# Fitting a nanobody to a SnoaL-like protein

The surface this nanobody covers, on a SnoaL-like protein from Geodermatophilus, is made of a few strands, the side of a helix and the loops around them. It offers hydrophobic side chains to pack against, with aspartates and exposed backbone among them for polar partners.

Target sequence: MTVSEQHDPVAAYGAAWLATDEQDRRALLARAWAPDGVYCDPLDLVTGREALAAHIAATQASLAGGRVEVTGEPTRHHDSALFHWRITDASGATVLTGLDVVQFDDAGRIRRLTGFFDDAPAAS

Starting nanobody: QVQLQESGGGLVQAGGSLRLSCAASGSISGLKFAGWYRQAPGKQREFVAISTDRRTNYAGSVKGRFTISRDNAKNTVYLQMNSLEPEDTAVYYCNVHQESKWYWGQGTQVTVSA

Residues are numbered sequentially along each chain, not by an antibody scheme. No experiments stand behind the structures or binding outcomes here; all are computed predictions.

In the starting model, the binder's F33 in CDR1 rests on target L43. CDR2 lies across target V95, L96, F117, D118 and D119, while CDR3 reaches target L43, D44 and S62. The framework joins in through Q44 and F47, at the loop carrying target D89 and A90. Each variant is made from the best design so far, called the parent, and compared with it. All mutations are in the binder.

## 1. N57P

N57P is predicted to be a strongly affinity-reducing change. In the parent, N57 in CDR2 hydrogen-bonds to the backbone of target V95; with proline, the complex has no reliable arrangement. Proline cannot supply that bond and also constrains its own backbone, so either effect could be responsible. N57 stays.

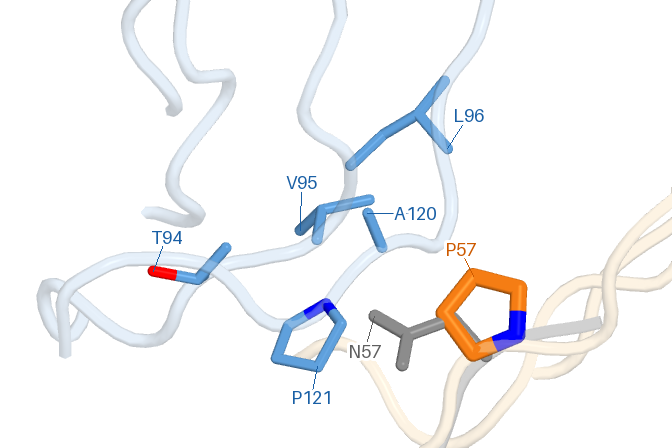
N57P near target T94, V95 and L96, with the old side chain in gray, the new one in orange and target residues in blue. Only one of the repeated predictions is pictured each time, with dashes for its possible hydrogen bonds; a bond that most other predictions lack is treated as absent in the text.

## 2. I50Y/N57L

With I50Y/N57L, modelled binding comes out weaker than for the parent. I50 in CDR2 sits against target V95 and L96, a natural match of aliphatic side chains. Tyrosine adds bulk and a hydroxyl there, while leucine at 57 removes the amide that bonds to target V95. The variant's placement is uncertain, and neither mutation can be blamed alone. Both are dropped.

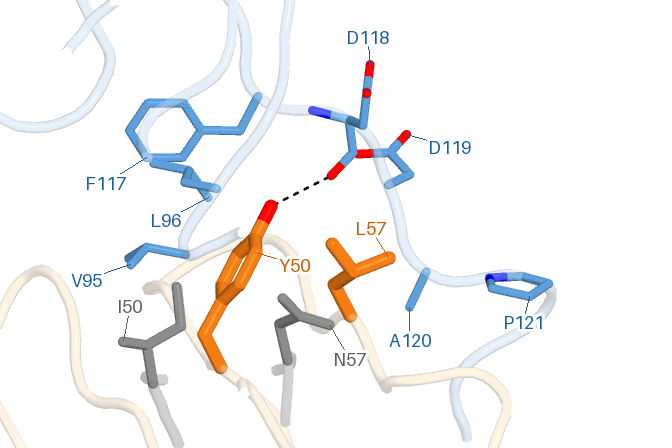
I50Y/N57L beside target V95, L96 and F117.

## 3. F33Y/S100R

Between the parent and the F33Y/S100R variant, the better predicted binder is the parent. Tyrosine at 33 still rests on target L43. In CDR3, S100 gives up its hydrogen bond to target D44, and the arginine lies against target V46 instead of pairing with that aspartate. The binder's I50 also loses touch with target V95. The missing bond is a plausible cost, though this pair does not isolate it. The parent stands.

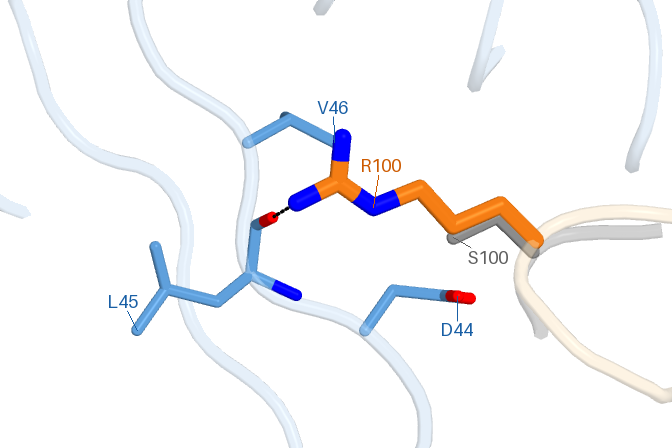
S100R with target D44, L45 and V46.

## 4. K32T/S100T

With K32T/S100T, the computed association seems to deteriorate sharply. K32 in CDR1 only grazes target P42 and L43, whereas S100 bonds to target D44. Threonine keeps a hydroxyl at 100, but its extra methyl group may be hard to accommodate. That remains a guess, since two residues change and the resulting model is unreliable. Neither mutation is kept.

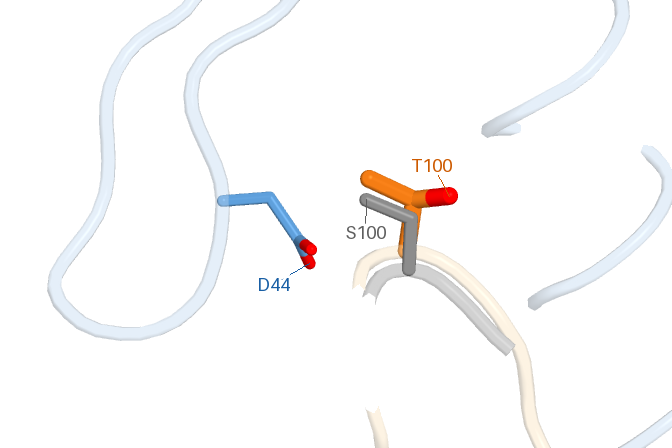
S100T next to target D44.

## 5. T56L

Following T56L, predicted affinity is maintained. This CDR2 position just brushes target A120 as either threonine or leucine, so the added hydrophobic surface apparently finds little to bury itself against. The parent keeps T56.

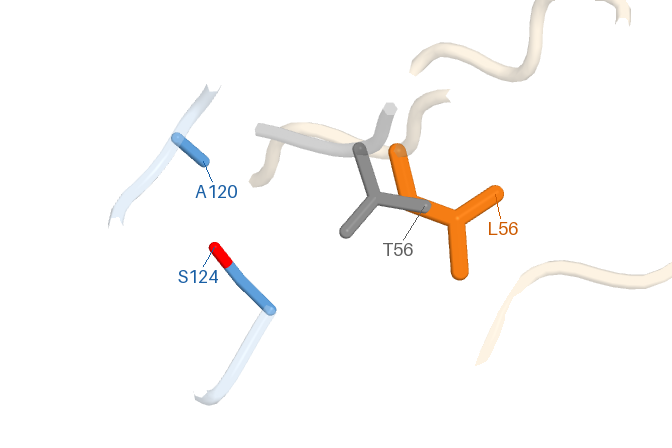
T56L near target A120 and S124.

## 6. K32W/W102N

Modelled binding strength for K32W/W102N seems far lower than for the parent. W102 in CDR3 leans on target S62 in the helix, and asparagine offers much less surface for that job. Meanwhile, position 32 gains a bulky ring where lysine made only glancing contact. Either could hurt, and no dependable structure emerges to separate them. Both are discarded.

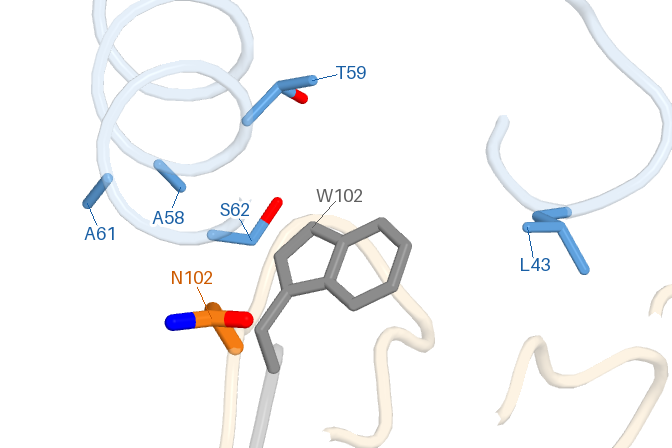
W102N among target L43, A58, T59 and S62.

## 7. G30R

G30R is predicted to be an affinity-enhancing change. Neither glycine nor arginine at this CDR1 position keeps contact with the target. The gains appear in the binder's framework, where R45 now meets target A64 and W104 meets target S62. Replacing a flexible glycine might steady the loop, and a positive charge might suit this acidic surface, but no direct contact explains the result. G30R joins the parent.

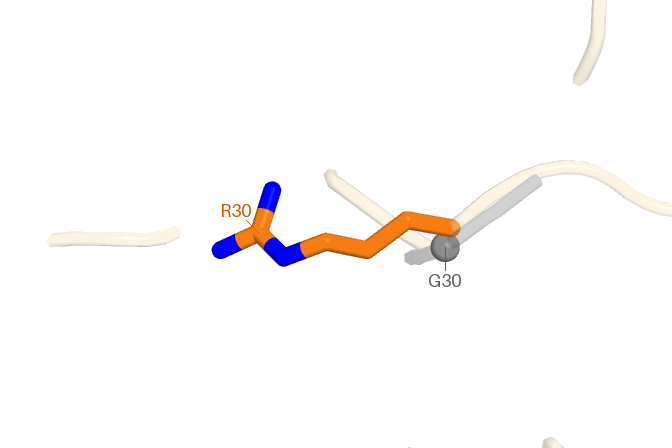
G30R, with no target residue close enough to be drawn.

## 8. K32A/N57T

With K32A/N57T, computed binding comes out much weaker than for the parent. Alanine at 32 still skims target L43. N57, which in this parent bonds to the backbone of target T94 and V95, becomes a threonine lying against target D119 and A120.

The whole binder shifts: Q44 leaves target A90, I50 leaves target L96, and F47 loses its backbone hydrogen bond to target D89. This suggests that the asparagine helps hold this orientation, although K32A may share the blame. The parent is unchanged.

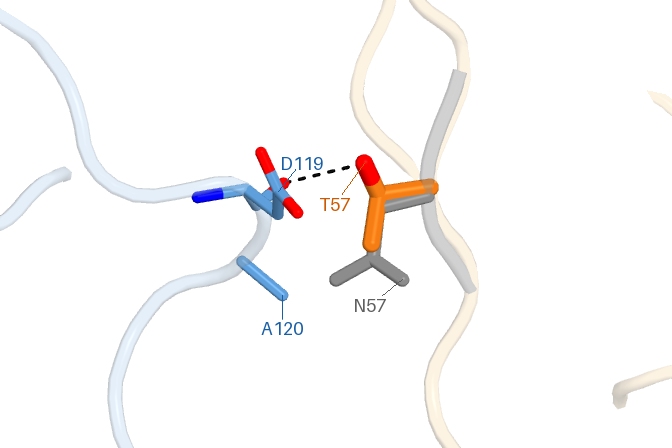
N57T by target D119 and A120, with the old binder laid onto the new pose.

## 9. Y58E/E99R/W102F

Of the parent and the Y58E/E99R/W102F variant, the better predicted binder is the variant, by a wide margin. Position 58 in CDR2 has no lasting contact before or after, and the new R99 in CDR3 only grazes target D44. Where W102 lay on target L43 and S62, F102 sits on target S62 and L63 and makes a backbone hydrogen bond to that serine.

Nearby, the binder's S100 trades its side-chain bond to target D44 for bonding and packing with target H55, plus a backbone-to-backbone bond with target T59. Binder R45 lets go of target A64, and I50 of target L96. A smaller ring may let CDR3 settle against the helix, and E99R removes a negative charge near an aspartate, but the credit belongs to the set. All three carry forward.

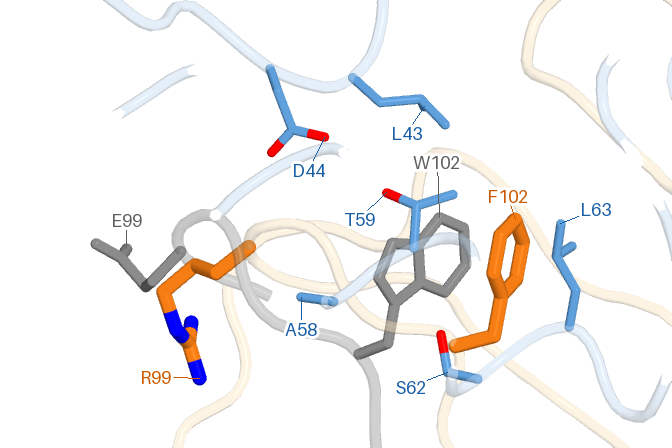
W102F and E99R with target D44, T59, S62 and L63.

## 10. S100N

With S100N, the predicted association seems to deteriorate severely. The parent's serine is closely engaged, with backbone hydrogen bonds to target D44 and T59 and its hydroxyl bonded to target H55. With asparagine, the binder cannot be placed with confidence. Polarity alone is evidently insufficient, and the site probably needs serine's small size too. S100 stays.

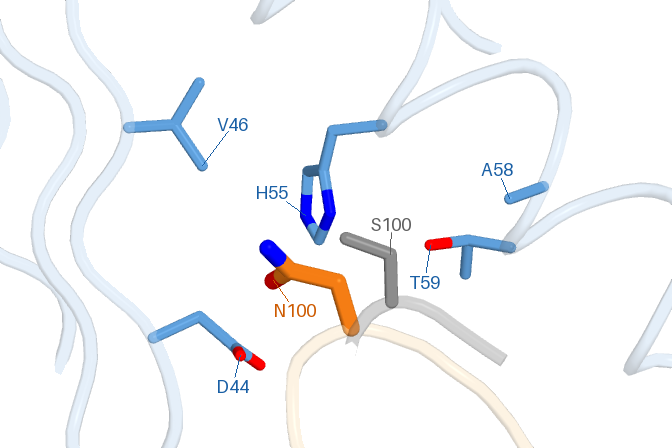
S100N among target D44, H55 and T59.

## 11. F33R/R54Q

Following F33R/R54Q, computed affinity increases over the parent. Arginine at 33 keeps the contact with target L43, adds target F117 and hydrogen-bonds to the backbone of target D118. Its long hydrocarbon stem and polar tip seem well suited to a greasy patch bordered by backbone. In CDR2, R54Q gives up a salt bridge to target D119 and makes no stable contact in return.

The binder also repositions. Framework Y37 packs against target V95 and bonds to its backbone, Q44 moves from target A90 to the backbone of target S91, and F47 leaves target D89. R33 looks the likelier contributor, but it is not tested alone. Both mutations enter the parent.

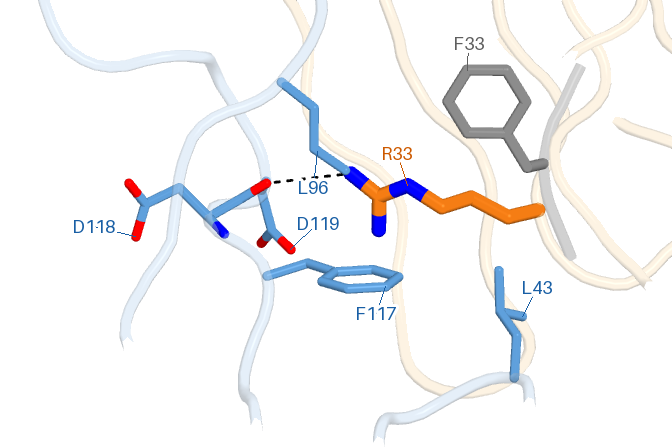
F33R with target L43, F117 and D118.

## 12. I50F/N57L/H97R

Predicted binding strength for I50F/N57L/H97R seems much lower than for the parent. In the new orientation, I50 and N57 both lie against target D119, and H97 in CDR3 rests on target L43 and F117. The variant puts more hydrophobic bulk beside an aspartate and a long, charged residue on a nonpolar patch. Either mismatch could matter, but the model is too uncertain to say. None is retained.

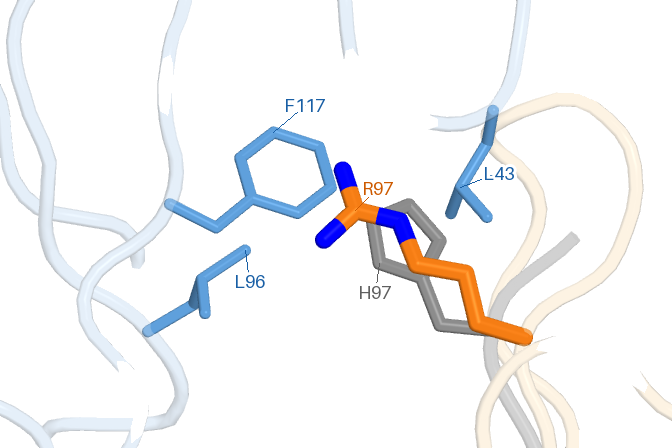
H97R near target L43, L96 and F117, with the variant laid onto the parent's pose.

## 13. R99D/K101R

R99D/K101R is computed to be an affinity-neutral change. Position 99 remains at the fringe of target D44 despite the charge reversal. Arginine at 101, also in CDR3, lies along target A58 and S62 just as lysine does. The simplest reading is that charge at 99 matters little and either long basic residue serves at 101. The parent stays.

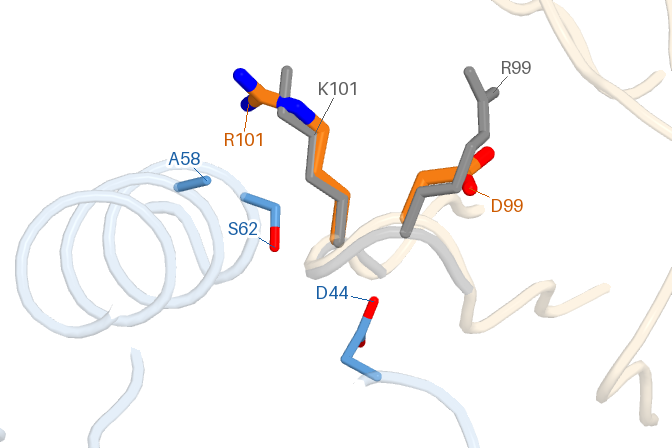
K101R and R99D with target D44, A58 and S62.

## 14. S100Y

With S100Y, modelled binding comes out far weaker than for the parent. Tyrosine packs against target H55, A58 and T59 and makes a backbone hydrogen bond to target S62, but serine's bonds to target D44, H55 and T59 disappear. In the framework, Y37 slips from target V95 to P121, and Q44 loses its bond to target S91.

A new salt bridge from R99 to target D44 and a contact between F102 and target L96 do not compensate. The large ring seems to fit only by disturbing the wider interface, and the mutation is dropped.

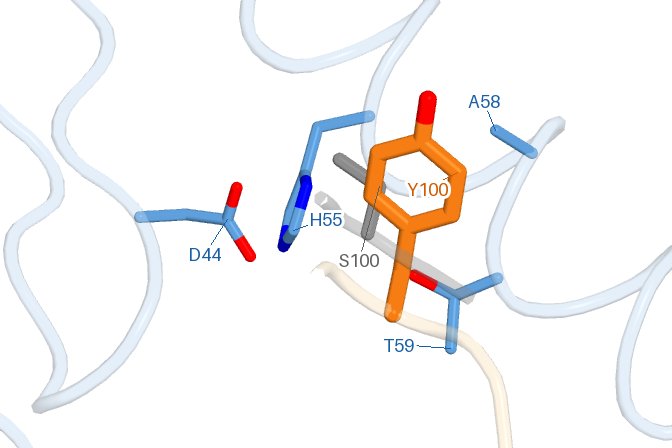
S100Y beside target H55, A58 and T59.

## 15. H97K

Between the parent and the H97K variant, the predictions heavily favor the parent. Histidine lays a compact, often neutral ring on target L43 and F117, while lysine yields no trustworthy complex. A flexible, charged side chain probably suits this spot poorly, particularly with the binder's R33 on the same patch. That reading also fits the earlier variant containing H97R. H97 stays.

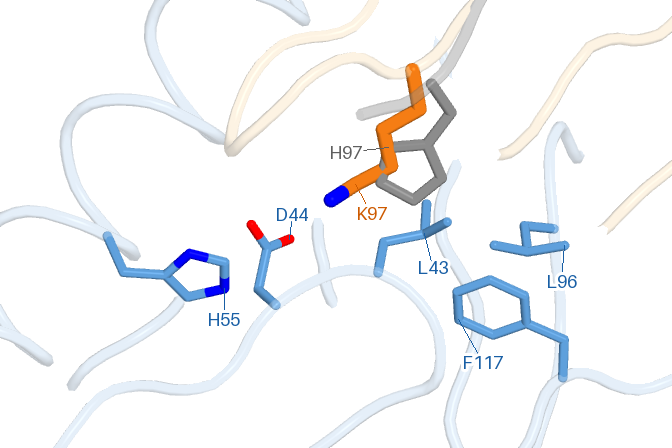
H97K among target L43, D44, L96 and F117.

## 16. R33V/S100D

With R33V/S100D, the modelled association seems to deteriorate greatly. Valine lacks arginine's reach across target L43 and F117 and cannot reproduce its bond to target D118. Aspartate at 100 would bring a negative charge close to target D44. Both are plausible costs, with no settled structure to tell them apart. Neither mutation carries forward.

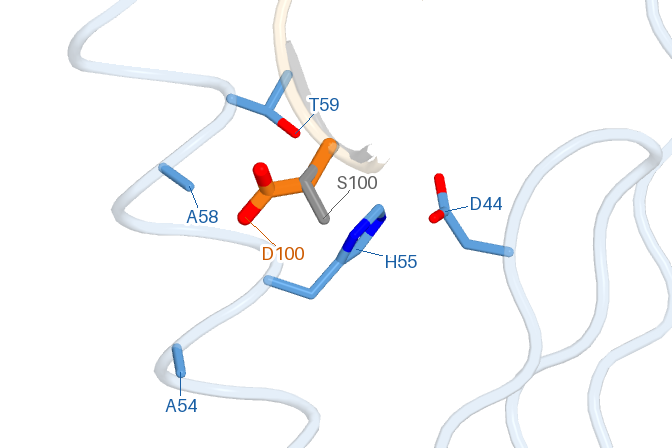
S100D near target D44, H55 and T59, with the variant laid onto the parent's pose.

## 17. R99A

Following R99A, predicted affinity holds at the parent's level. Alanine, like arginine, makes only marginal contact with target D44. This suggests that the arginine side chain is not what sustains the gain from Y58E/E99R/W102F. The parent keeps R99.

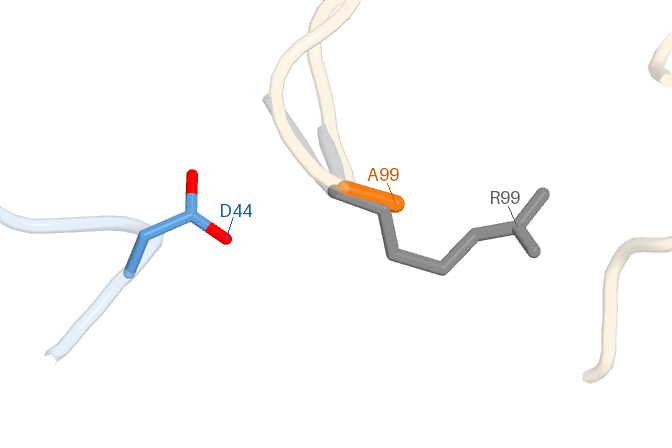
R99A next to target D44.

## The resulting design

The best design overall is variant 11, which carries G30R/F33R/R54Q/Y58E/E99R/W102F. It is predicted to bind far better than the starting nanobody, and its interface is modelled with confidence.

Final sequence: QVQLQESGGGLVQAGGSLRLSCAASGSISRLKRAGWYRQAPGKQREFVAISTDQRTNEAGSVKGRFTISRDNAKNTVYLQMNSLEPEDTAVYYCNVHQRSKFYWGQGTQVTVSA

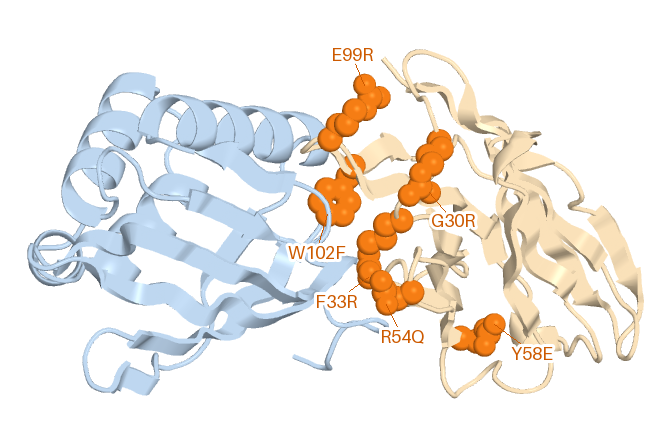
The final complex, with the target in pale blue, the binder in pale orange and side chains that differ from the start as orange spheres.

## What this target wants from a binder

The predictions favor a CDR3 fitted closely to the target's helix. Binder position 100 wants serine, small and able to bond with target H55. Phenylalanine serves well at 102, where it ends up among target T59, L63, I87 and V95. The patch formed by target L43 and F117 suits histidine at 97 and appears to welcome arginine at 33, which also reaches the target's backbone.

Around this core, framework Y37 and W104 cover target V95, Q44 bonds to target S91, and F47 rests on target A120 and P121. The binder's R45 and R55 form salt bridges with target D89 and D119, respectively. None of these supporting positions is probed by mutation. Binder I50 and N57 are best left alone, since every variant that changes them is predicted to bind worse. Arginine is favored over glycine at 30 despite making no steady contact, while 56, 99 and 101 tolerate the replacements tried.

The predictions argue against anything larger than serine at 100, a long cation at 97 and proline at 57. Although the target is acidic, adding positive charge is no general recipe: the side chain still has to suit its particular site.